Researcher: Let's open on the surface of the target that the binder covers. The target is an immunity protein 63 domain-containing protein from Pseudomonadota, and the binder is a nanobody. Both chains are numbered sequentially from their first residue.

Target sequence: MLNIIEIRQKVSDLGTRIKAPRIYSAIPDMSSGDGTPHVEIIEDEYHYVTSERGSETSRKVTKEIDQLLFWIFEDIIFSMANSFELKNRIQNKDSRRLYFTKEIELFKQINPKWVERKKKKIESILKSVPYDDDADKRVELCIKLTNSGYSSENAYEKACEKYPLPIPDND

Starting nanobody sequence: QVQLQESGGGLVEAGGSLRLSCLGSGLISSLKTIGWFRQAPGKEREFVASIEWLEGTTNYADSVKGRFTISRDNAKNTVYLQMSSLKPEDTAVYYCAGKGALGGFVWGQGTQVTVSS

In silico complex, binder last:
Amino acid sequence: MLNIIEIRQKVSDLGTRIKAPRIYSAIPDMSSGDGTPHVEIIEDEYHYVTSERGSETSRKVTKEIDQLLFWIFEDIIFSMANSFELKNRIQNKDSRRLYFTKEIELFKQINPKWVERKKKKIESILKSVPYDDDADKRVELCIKLTNSGYSSENAYEKACEKYPLPIPDND
Amino acid sequence: QVQLQESGGGLVEAGGSLRLSCLGSGLISSLKTIGWFRQAPGKEREFVASIEWLEGTTNYADSVKGRFTISRDNAKNTVYLQMSSLKPEDTAVYYCAGKGALGGFVWGQGTQVTVSS
Repeated sequence: MLNIIEIRQKVSDLGTRIKAPRIYSAIPDMSSGDGTPHVEIIEDEYHYVTSERGSETSRKVTKEIDQLLFWIFEDIIFSMANSFELKNRIQNKDSRRLYFTKEIELFKQINPKWVERKKKKIESILKSVPYDDDADKRVELCIKLTNSGYSSENAYEKACEKYPLPIPDND
Repeated sequence: QVQLQESGGGLVEAGGSLRLSCLGSGLISSLKTIGWFRQAPGKEREFVASIEWLEGTTNYADSVKGRFTISRDNAKNTVYLQMSSLKPEDTAVYYCAGKGALGGFVWGQGTQVTVSS
């Protein structure tokens, strides 16, 4: 079992590989109340916890340091990949295209063994929610139709006629 | 730059059902988790349910497990809370909230749910 000082050191060492902001390695050991995840070490378990002003919103539990570090870096990389996507946004393309590419690039630099796990998660997401490059245009049309007097339901139906939803894969 | 707007609140008799909606505008994909909190008069705000926007993983407070279902429709930028078997204790202002991966909450304005006995 690692203690919090050892966990912070591992996060700092791995984070250097992707130039993660140093503040991200300051993993809290108690709730900040603002949704920042913290780690509790209880007996032989690592708990990865989020809360809002004393109200717990999530608790993930593992006995394995590799799994805890994976959860921590999923959050760090989520933040970094979203920042990257926002700065490099491609008009009329699903933002997840650039986001997922950057996410995998960052995981490769930290731990290549985690890359396969993340690729499987991405494949699963895209089966149910395929890339949708027309989403912004559909939303814009839906708003225009609603402003012109269509009900929300009818506006959505008309917008989908012009910009059809992508078809999800079936299992 | 994400804005969240709730709808669907109202008055309902005990045992009844309501569906709350939370529409996200702007960069909803920058939020890792979107969910619901509630605040009854004189009480602190408490977590109700959440869903991860991309992966769909759900969490529920113990007090609502089995009665409430959270879901999302990525194409509509909307998160839903289906509330069933409502009790007077569920009376509260319900807030849609989104959270980034490293903390930071974005809040809607709230919608009143009143459950009469």

What does the nanobody sit on?

Modeller: It covers a mixed surface: a loop around Asp34 and Gly35, a strand running from about Glu52 to Thr57, and helices that carry Asp75, Phe78, Leu86 and Tyr99. Acidic residues stand out. The binder's Lys32 forms a salt bridge with target Asp75, and its Arg45 does so with target Glu52. Basic target residues matter too, since Lys118 and Lys121 pair with the binder's Glu55. Between these charges, the binder's Phe105 and Leu102 pack in from the third CDR loop. Everything said here about binding, structures and outcomes alike, is computed rather than measured, so whether any of these designs really binds is unknown.

Researcher: The starting design is the first incumbent, then. Take Phe105, in the third CDR loop, and change it to isoleucine. How is binding affected by F105I?

Modeller: Negatively, and by a wide margin, in the prediction. In the incumbent, Phe105 packs on target Asp34, Gly35 and Glu52. The model can't place Ile105 with any confidence, so nothing dependable replaces those contacts. The likely reason is that isoleucine lacks the broad aromatic ring that covers this patch. The incumbent stays as it is.

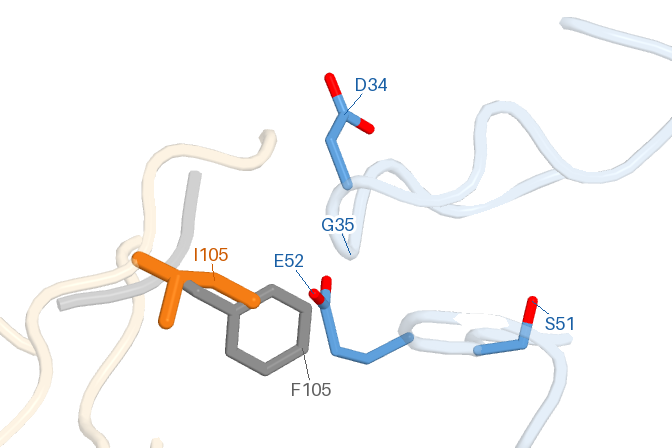
F105I, with the old side chain in gray, the new one in orange and target residues Asp34, Gly35, Ser51 and Glu52 in blue. In every panel, a dashed line is a polar contact in that particular model; the text follows the consensus of the predictions, so the two can differ.

Researcher: Next, two changes at once: Leu27 in the first CDR loop becomes isoleucine, and Leu102 in the third becomes methionine. Is the interaction with the target likely to be reinforced by L27I + L102M?

Modeller: No, it is likely undermined, and the predicted drop is large. Yet the contacts hardly show why. Leu27 packs on target Leu86, and Ile27 keeps that and adds Arg89. Leu102 packs on Tyr24, Asp75 and Ser79, while Met102 holds the first two and swaps Ser79 for Ile76. These contacts don't explain the result, and the variant can't say which change does the harm. The incumbent is unchanged.

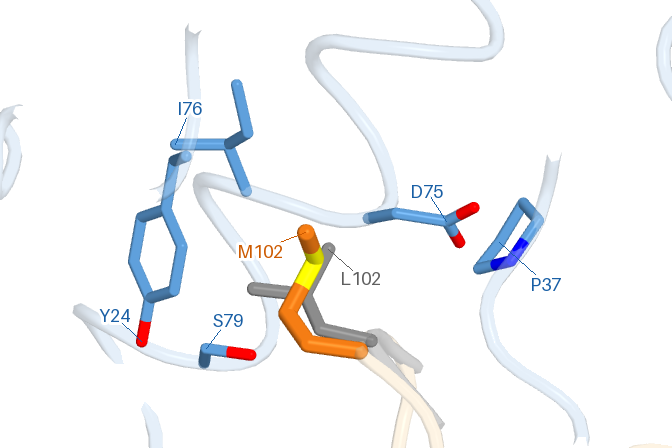
L102M beside target residues Tyr24, Pro37, Asp75, Ile76 and Ser79.

Researcher: Gly103 sits next door in the same loop. Does the G103H variant retain less affinity for the target than the incumbent?

Modeller: Yes, it is predicted to retain much less. Gly103 only grazes target Asp34, Gly35, Thr36 and Pro37, and His103 grazes just the first two. The larger losses are around it: Arg45 gives up its salt bridge with target Glu52, Phe47 its packing on Glu56, and Leu102 its packing on Ser79. My inference is that a bulky side chain here disturbs its neighbours. The incumbent stands.

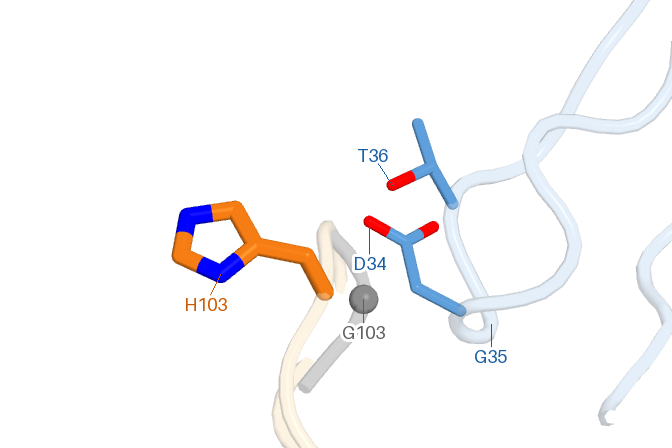
G103H beside target residues Asp34, Gly35 and Thr36.

Researcher: Now Lys32, in the first CDR loop, becomes leucine while Phe105 becomes tyrosine. K32L + F105Y: keep or toss, binding-wise?

Modeller: Toss; predicted binding worsens by a lot. Lys32 has a salt bridge with target Asp75 and packs on Phe78, and Leu32 keeps only the packing. Tyr105 holds all of Phe105's contacts, with Asp34, Gly35 and Glu52. Elsewhere, Leu27 gains Arg89 and Glu55 gains packing on Lys121, while Phe47 loses Glu56. The lost charge pair with Asp75 is a plausible cause, though this variant doesn't separate the two changes. The incumbent remains.

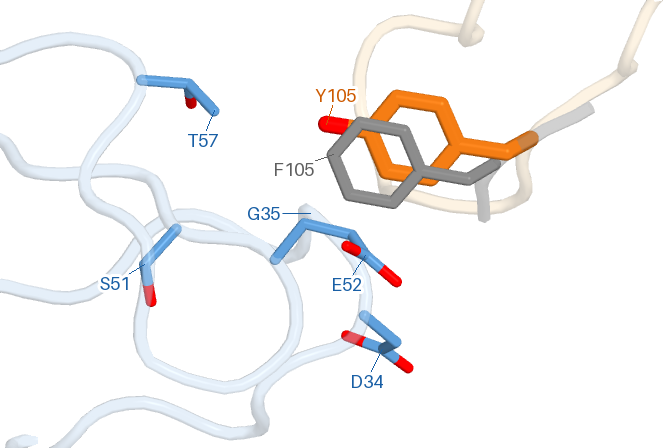
F105Y beside target residues Asp34, Gly35, Ser51, Glu52 and Thr57.

Researcher: Another pair: Ser30 in the first CDR loop to phenylalanine, and Lys99 in the third to aspartate. How is binding affected by S30F + K99D?

Modeller: Negatively, with a large predicted loss. Ser30 does little in the incumbent, just brushing target Phe78 and Asn82, while Lys99 packs on Gly35. Neither Phe30 nor Asp99 gets a trustworthy position in the model. Aspartate may be a poor fit because it brings negative charge towards a loop that already carries Asp34, but the two changes come together and neither can be singled out. The incumbent holds its place.

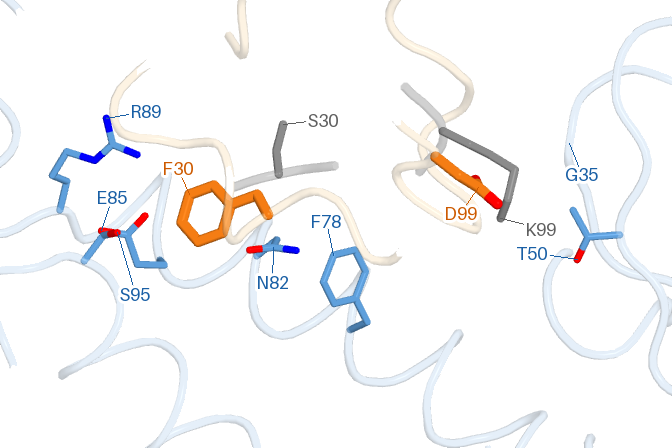
S30F and K99D, with target residues Gly35, Thr50, Phe78, Asn82, Glu85, Arg89 and Ser95.

Researcher: Back to Gly103, this time with asparagine, which is smaller than histidine. Is the interaction with the target likely to be reinforced by G103N?

Modeller: No, it is likely undermined; the predicted loss is plain, though less severe than with histidine. Asn103 grazes only target Asp34. Arg45 again loses its salt bridge with Glu52, Leu102 loses Ser79, and Gly104 loses its backbone-to-backbone hydrogen bond with Asp34. As with histidine, the likely problem is that a side chain at 103 unsettles the contacts around it. The incumbent is still the starting design.

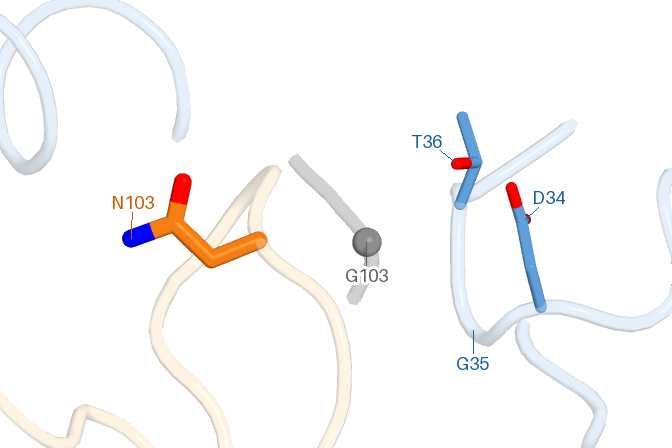
G103N beside target residues Asp34, Gly35 and Thr36.

Researcher: Ser30 again, now to arginine. Does the S30R variant retain less affinity for the target than the incumbent?

Modeller: No, it is predicted to hold more, a plain improvement. Where Ser30 merely brushes Phe78 and Asn82, Arg30 hydrogen-bonds to target Asn82, packs on it, and forms a salt bridge with Glu85. It also lies close to Arg89, a like charge. Farther off, the binder's Leu23 gains packing on Ile143 and its Asn77 on Val139. Arginine probably suits this spot because it is long and positively charged, with an acidic partner in reach. S30R is carried forward in the new incumbent.

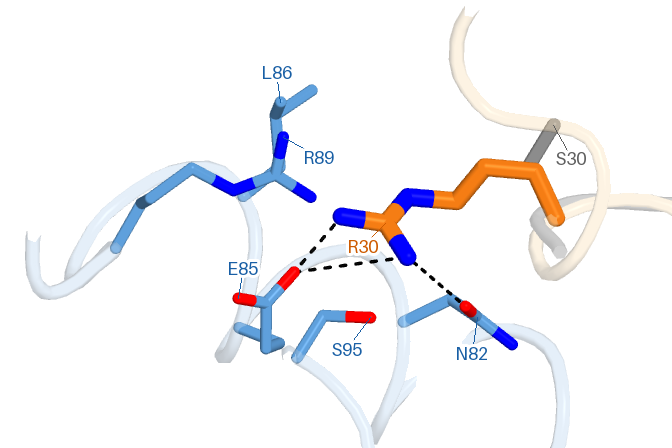
S30R beside target residues Asn82, Glu85, Leu86, Arg89 and Ser95.

Researcher: One residue earlier sits Ser29, which hydrogen-bonds to target Ser95. Swap it for tryptophan. S29W: keep or toss, binding-wise?

Modeller: Keep; predicted binding improves plainly. Trp29 still has a hydrogen bond to Ser95, and it now packs on Asn82, Ser95, Arg96 and Tyr99. Lys99 also gains a hydrogen bond to the backbone of Gly35, and Leu102 gains packing on Ile76. The likely reason is size: a large aromatic side chain covers helix surface that serine leaves bare. The incumbent now carries S30R and S29W.

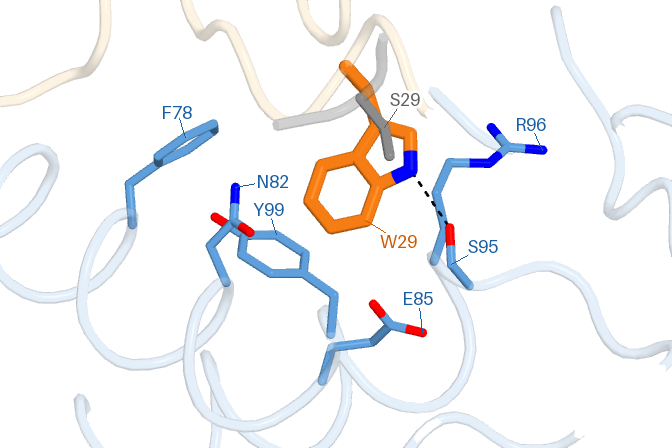
S29W beside target residues Phe78, Asn82, Glu85, Ser95, Arg96 and Tyr99.

Researcher: Ile34 is at the end of the same loop. How is binding affected by I34L?

Modeller: It isn't, really, according to the prediction. Neither Ile34 nor Leu34 has a steady contact with the target. The two are also close in size and equally greasy, which probably explains why little changes. The incumbent stays.

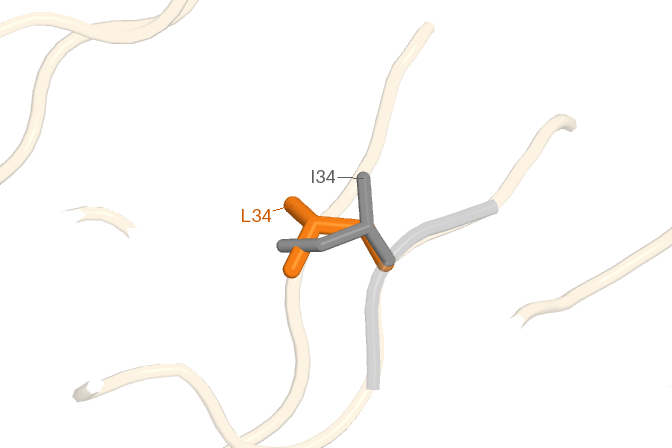
I34L, with no target residue close enough to be drawn.

Researcher: Now Trp29 becomes isoleucine, together with glutamate at 103. Is the interaction with the target likely to be reinforced by W29I + G103E?

Modeller: No, it is likely undermined, and heavily so in the prediction. Ile29 packs only on target Arg96, losing Asn82, Ser95 and Tyr99 along with the hydrogen bond to Ser95. Glu103 just grazes Asp34. Arg30 loses its packing on Asn82, Leu102 trades Ser79 for Pro37, Gly104 loses its backbone bond with Asp34, and Lys32 ends up near like-charged Lys60. Isoleucine's smaller surface probably contributes, but the share owed to each change is unresolved. The incumbent is kept.

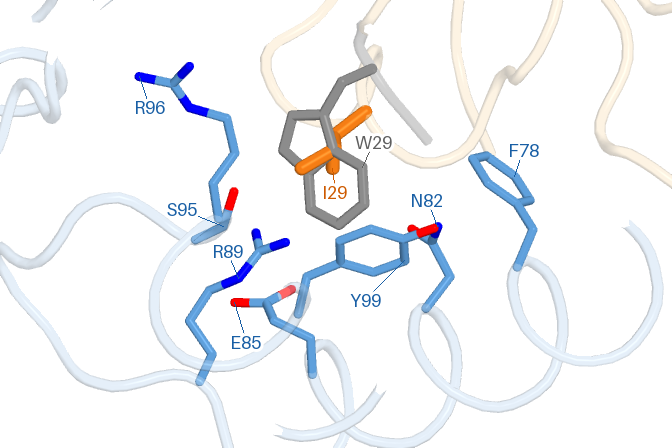
W29I beside target residues Phe78, Asn82, Glu85, Arg89, Ser95, Arg96 and Tyr99.

Researcher: A similar pairing: Arg30 to isoleucine, with arginine at 103. Does the R30I + G103R variant retain less affinity for the target than the incumbent?

Modeller: Yes, it is predicted to retain far less. In the incumbent, Arg30 hydrogen-bonds to target Asn82 and packs on Asn82 and Leu86. Ile30 only brushes Phe78 and Asn82. Arg103 grazes Asp34 and Thr36, while Arg45 loses its salt bridge with Glu52, Leu102 loses Ile76, and Lys32 again nears Lys60. Isoleucine has no polar group to offer Asn82, which may be part of it, but the changes aren't separated. The incumbent is unchanged.

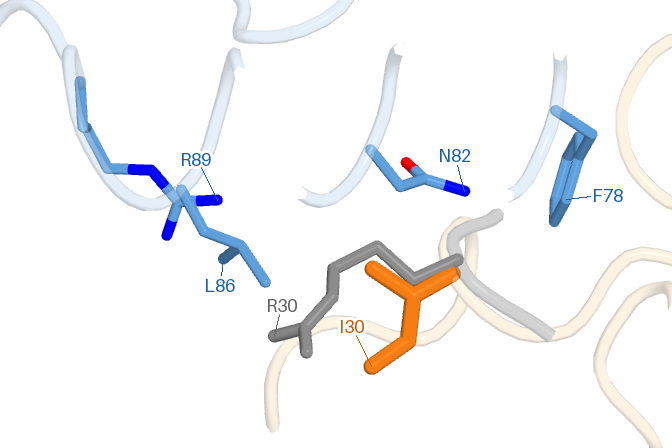
R30I beside target residues Phe78, Asn82, Leu86 and Arg89.

Researcher: On to the second CDR loop and the binder's own Thr57, not the target's. T57S: keep or toss, binding-wise?

Modeller: Either; predicted binding is about the same. Thr57 has no steady contact with the target, and nor does Ser57. Both are small and carry a hydroxyl, so a neutral result is unsurprising. The incumbent doesn't take it up.

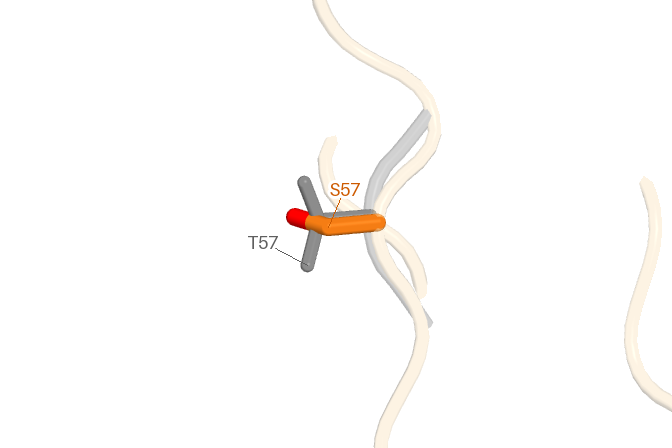
T57S, with no target residue close enough to be drawn.

Researcher: Try T57S again, now with Leu27 changed to glutamine. How is binding affected by L27Q + T57S?

Modeller: Positively, by a plain margin in the prediction. With Trp29 in place, Leu27 barely grazes target Ser95. Gln27 hydrogen-bonds to Asp136 and packs on it, and Trp29 adds packing on Phe78. Ser57 still touches nothing steadily. Since T57S alone is neutral on this same incumbent, the gain points to L27Q, probably because a polar side chain suits Asp136 better than a greasy one. Both changes go into the new incumbent.

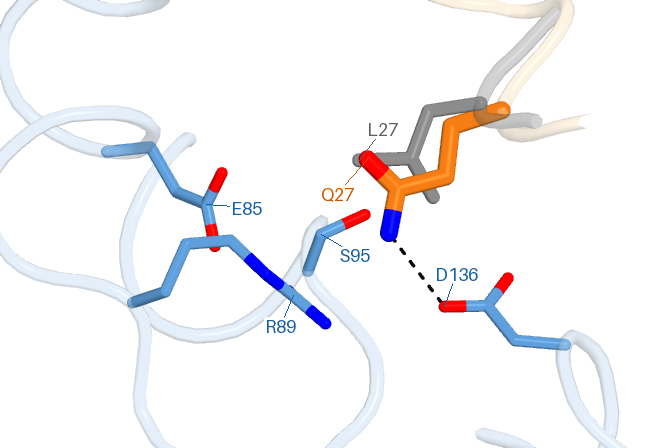
L27Q beside target residues Glu85, Arg89, Ser95 and Asp136.

Researcher: Tyrosine at 105 has appeared before, alongside K32L. Is the interaction with the target likely to be reinforced by F105Y alone?

Modeller: No, it is likely left as is. Tyr105 packs on the same Asp34, Gly35 and Glu52. Asn59 gains packing on target Ser58 but loses its hydrogen bond to the backbone of Thr57, and Lys99 loses Thr50. Keeping the aromatic ring is probably what preserves binding in the model. This also shifts suspicion for the earlier paired loss towards K32L, though the incumbent was different then. Phe105 stays.

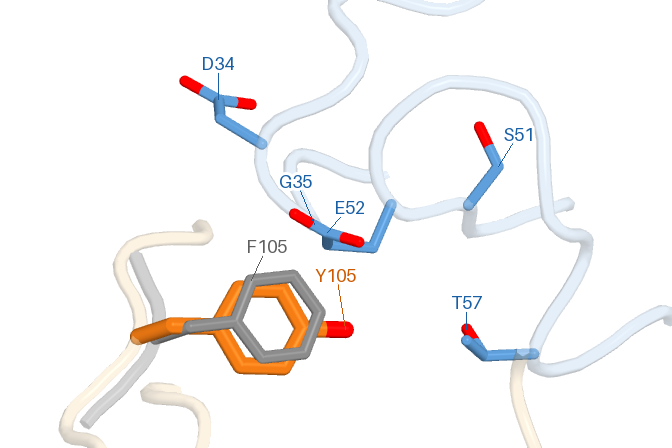
F105Y beside target residues Asp34, Gly35, Ser51, Glu52 and Thr57.

Researcher: And Leu102 to phenylalanine? Does the L102F variant retain less affinity for the target than the incumbent?

Modeller: No, it is predicted to retain about the same. Phe102 keeps the packing on Tyr24, Asp75, Ile76 and Ser79 and adds Pro37, but the residue's backbone hydrogen bond to Thr36 is lost. Asn59 and Lys99 lose the same contacts as with F105Y. The extra packing may simply offset the losses. Leu102 stays.

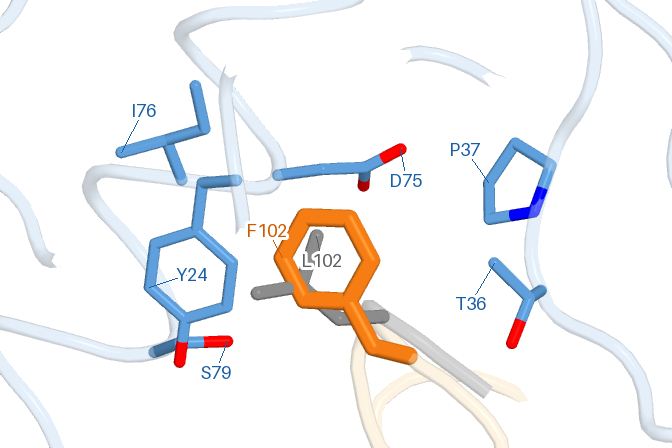
L102F beside target residues Tyr24, Thr36, Pro37, Asp75, Ile76 and Ser79.

Researcher: Which design comes out on top?

Modeller: The incumbent carrying L27Q, S29W, S30R and T57S, which is predicted to bind far better than the starting design.

Final nanobody sequence: QVQLQESGGGLVEAGGSLRLSCLGSGQIWRLKTIGWFRQAPGKEREFVASIEWLEGSTNYADSVKGRFTISRDNAKNTVYLQMSSLKPEDTAVYYCAGKGALGGFVWGQGTQVTVSS

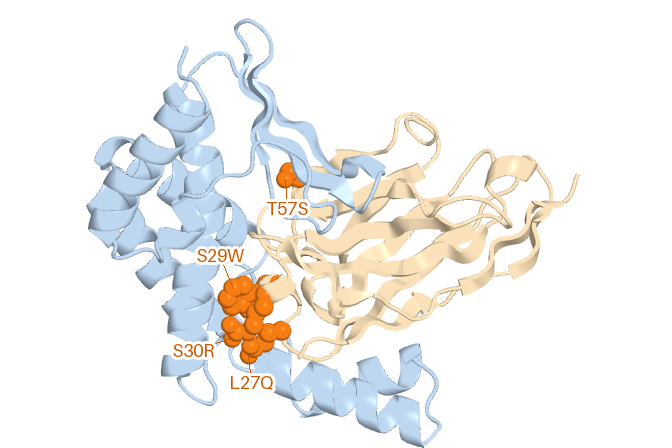
The whole final complex, target in pale blue and binder in pale orange, with the changed side chains as orange spheres.

Researcher: So what does this target want from a binder?

Modeller: The predictions favor a first CDR loop that reaches across the helices with varied chemistry. That means a polar glutamine at 27 for Asp136, a large aromatic tryptophan at 29 for the surface around Ser95 and Tyr99, and a long, positive arginine at 30 for Asn82 and Glu85. Lysine at 32 looks worth keeping for Asp75, though its loss is tested only alongside another change.

In the third loop, position 105 wants an aromatic ring: phenylalanine and tyrosine serve equally, while isoleucine fails. Position 102 accepts leucine or phenylalanine; methionine is doubtful, having been tried only in a pair. Position 103 is best left as glycine, since histidine and asparagine each hurt alone, and glutamate and arginine appear only in losing pairs. Lysine at 99 seems safer than aspartate, with the same caveat.

Positions 34 and 57 make no steady contact and tolerate similar residues, so they offer little to gain. The main things to avoid are side chains at 103, greasy replacements for Arg30 or Trp29, and the loss of positive charge facing the target's acidic residues.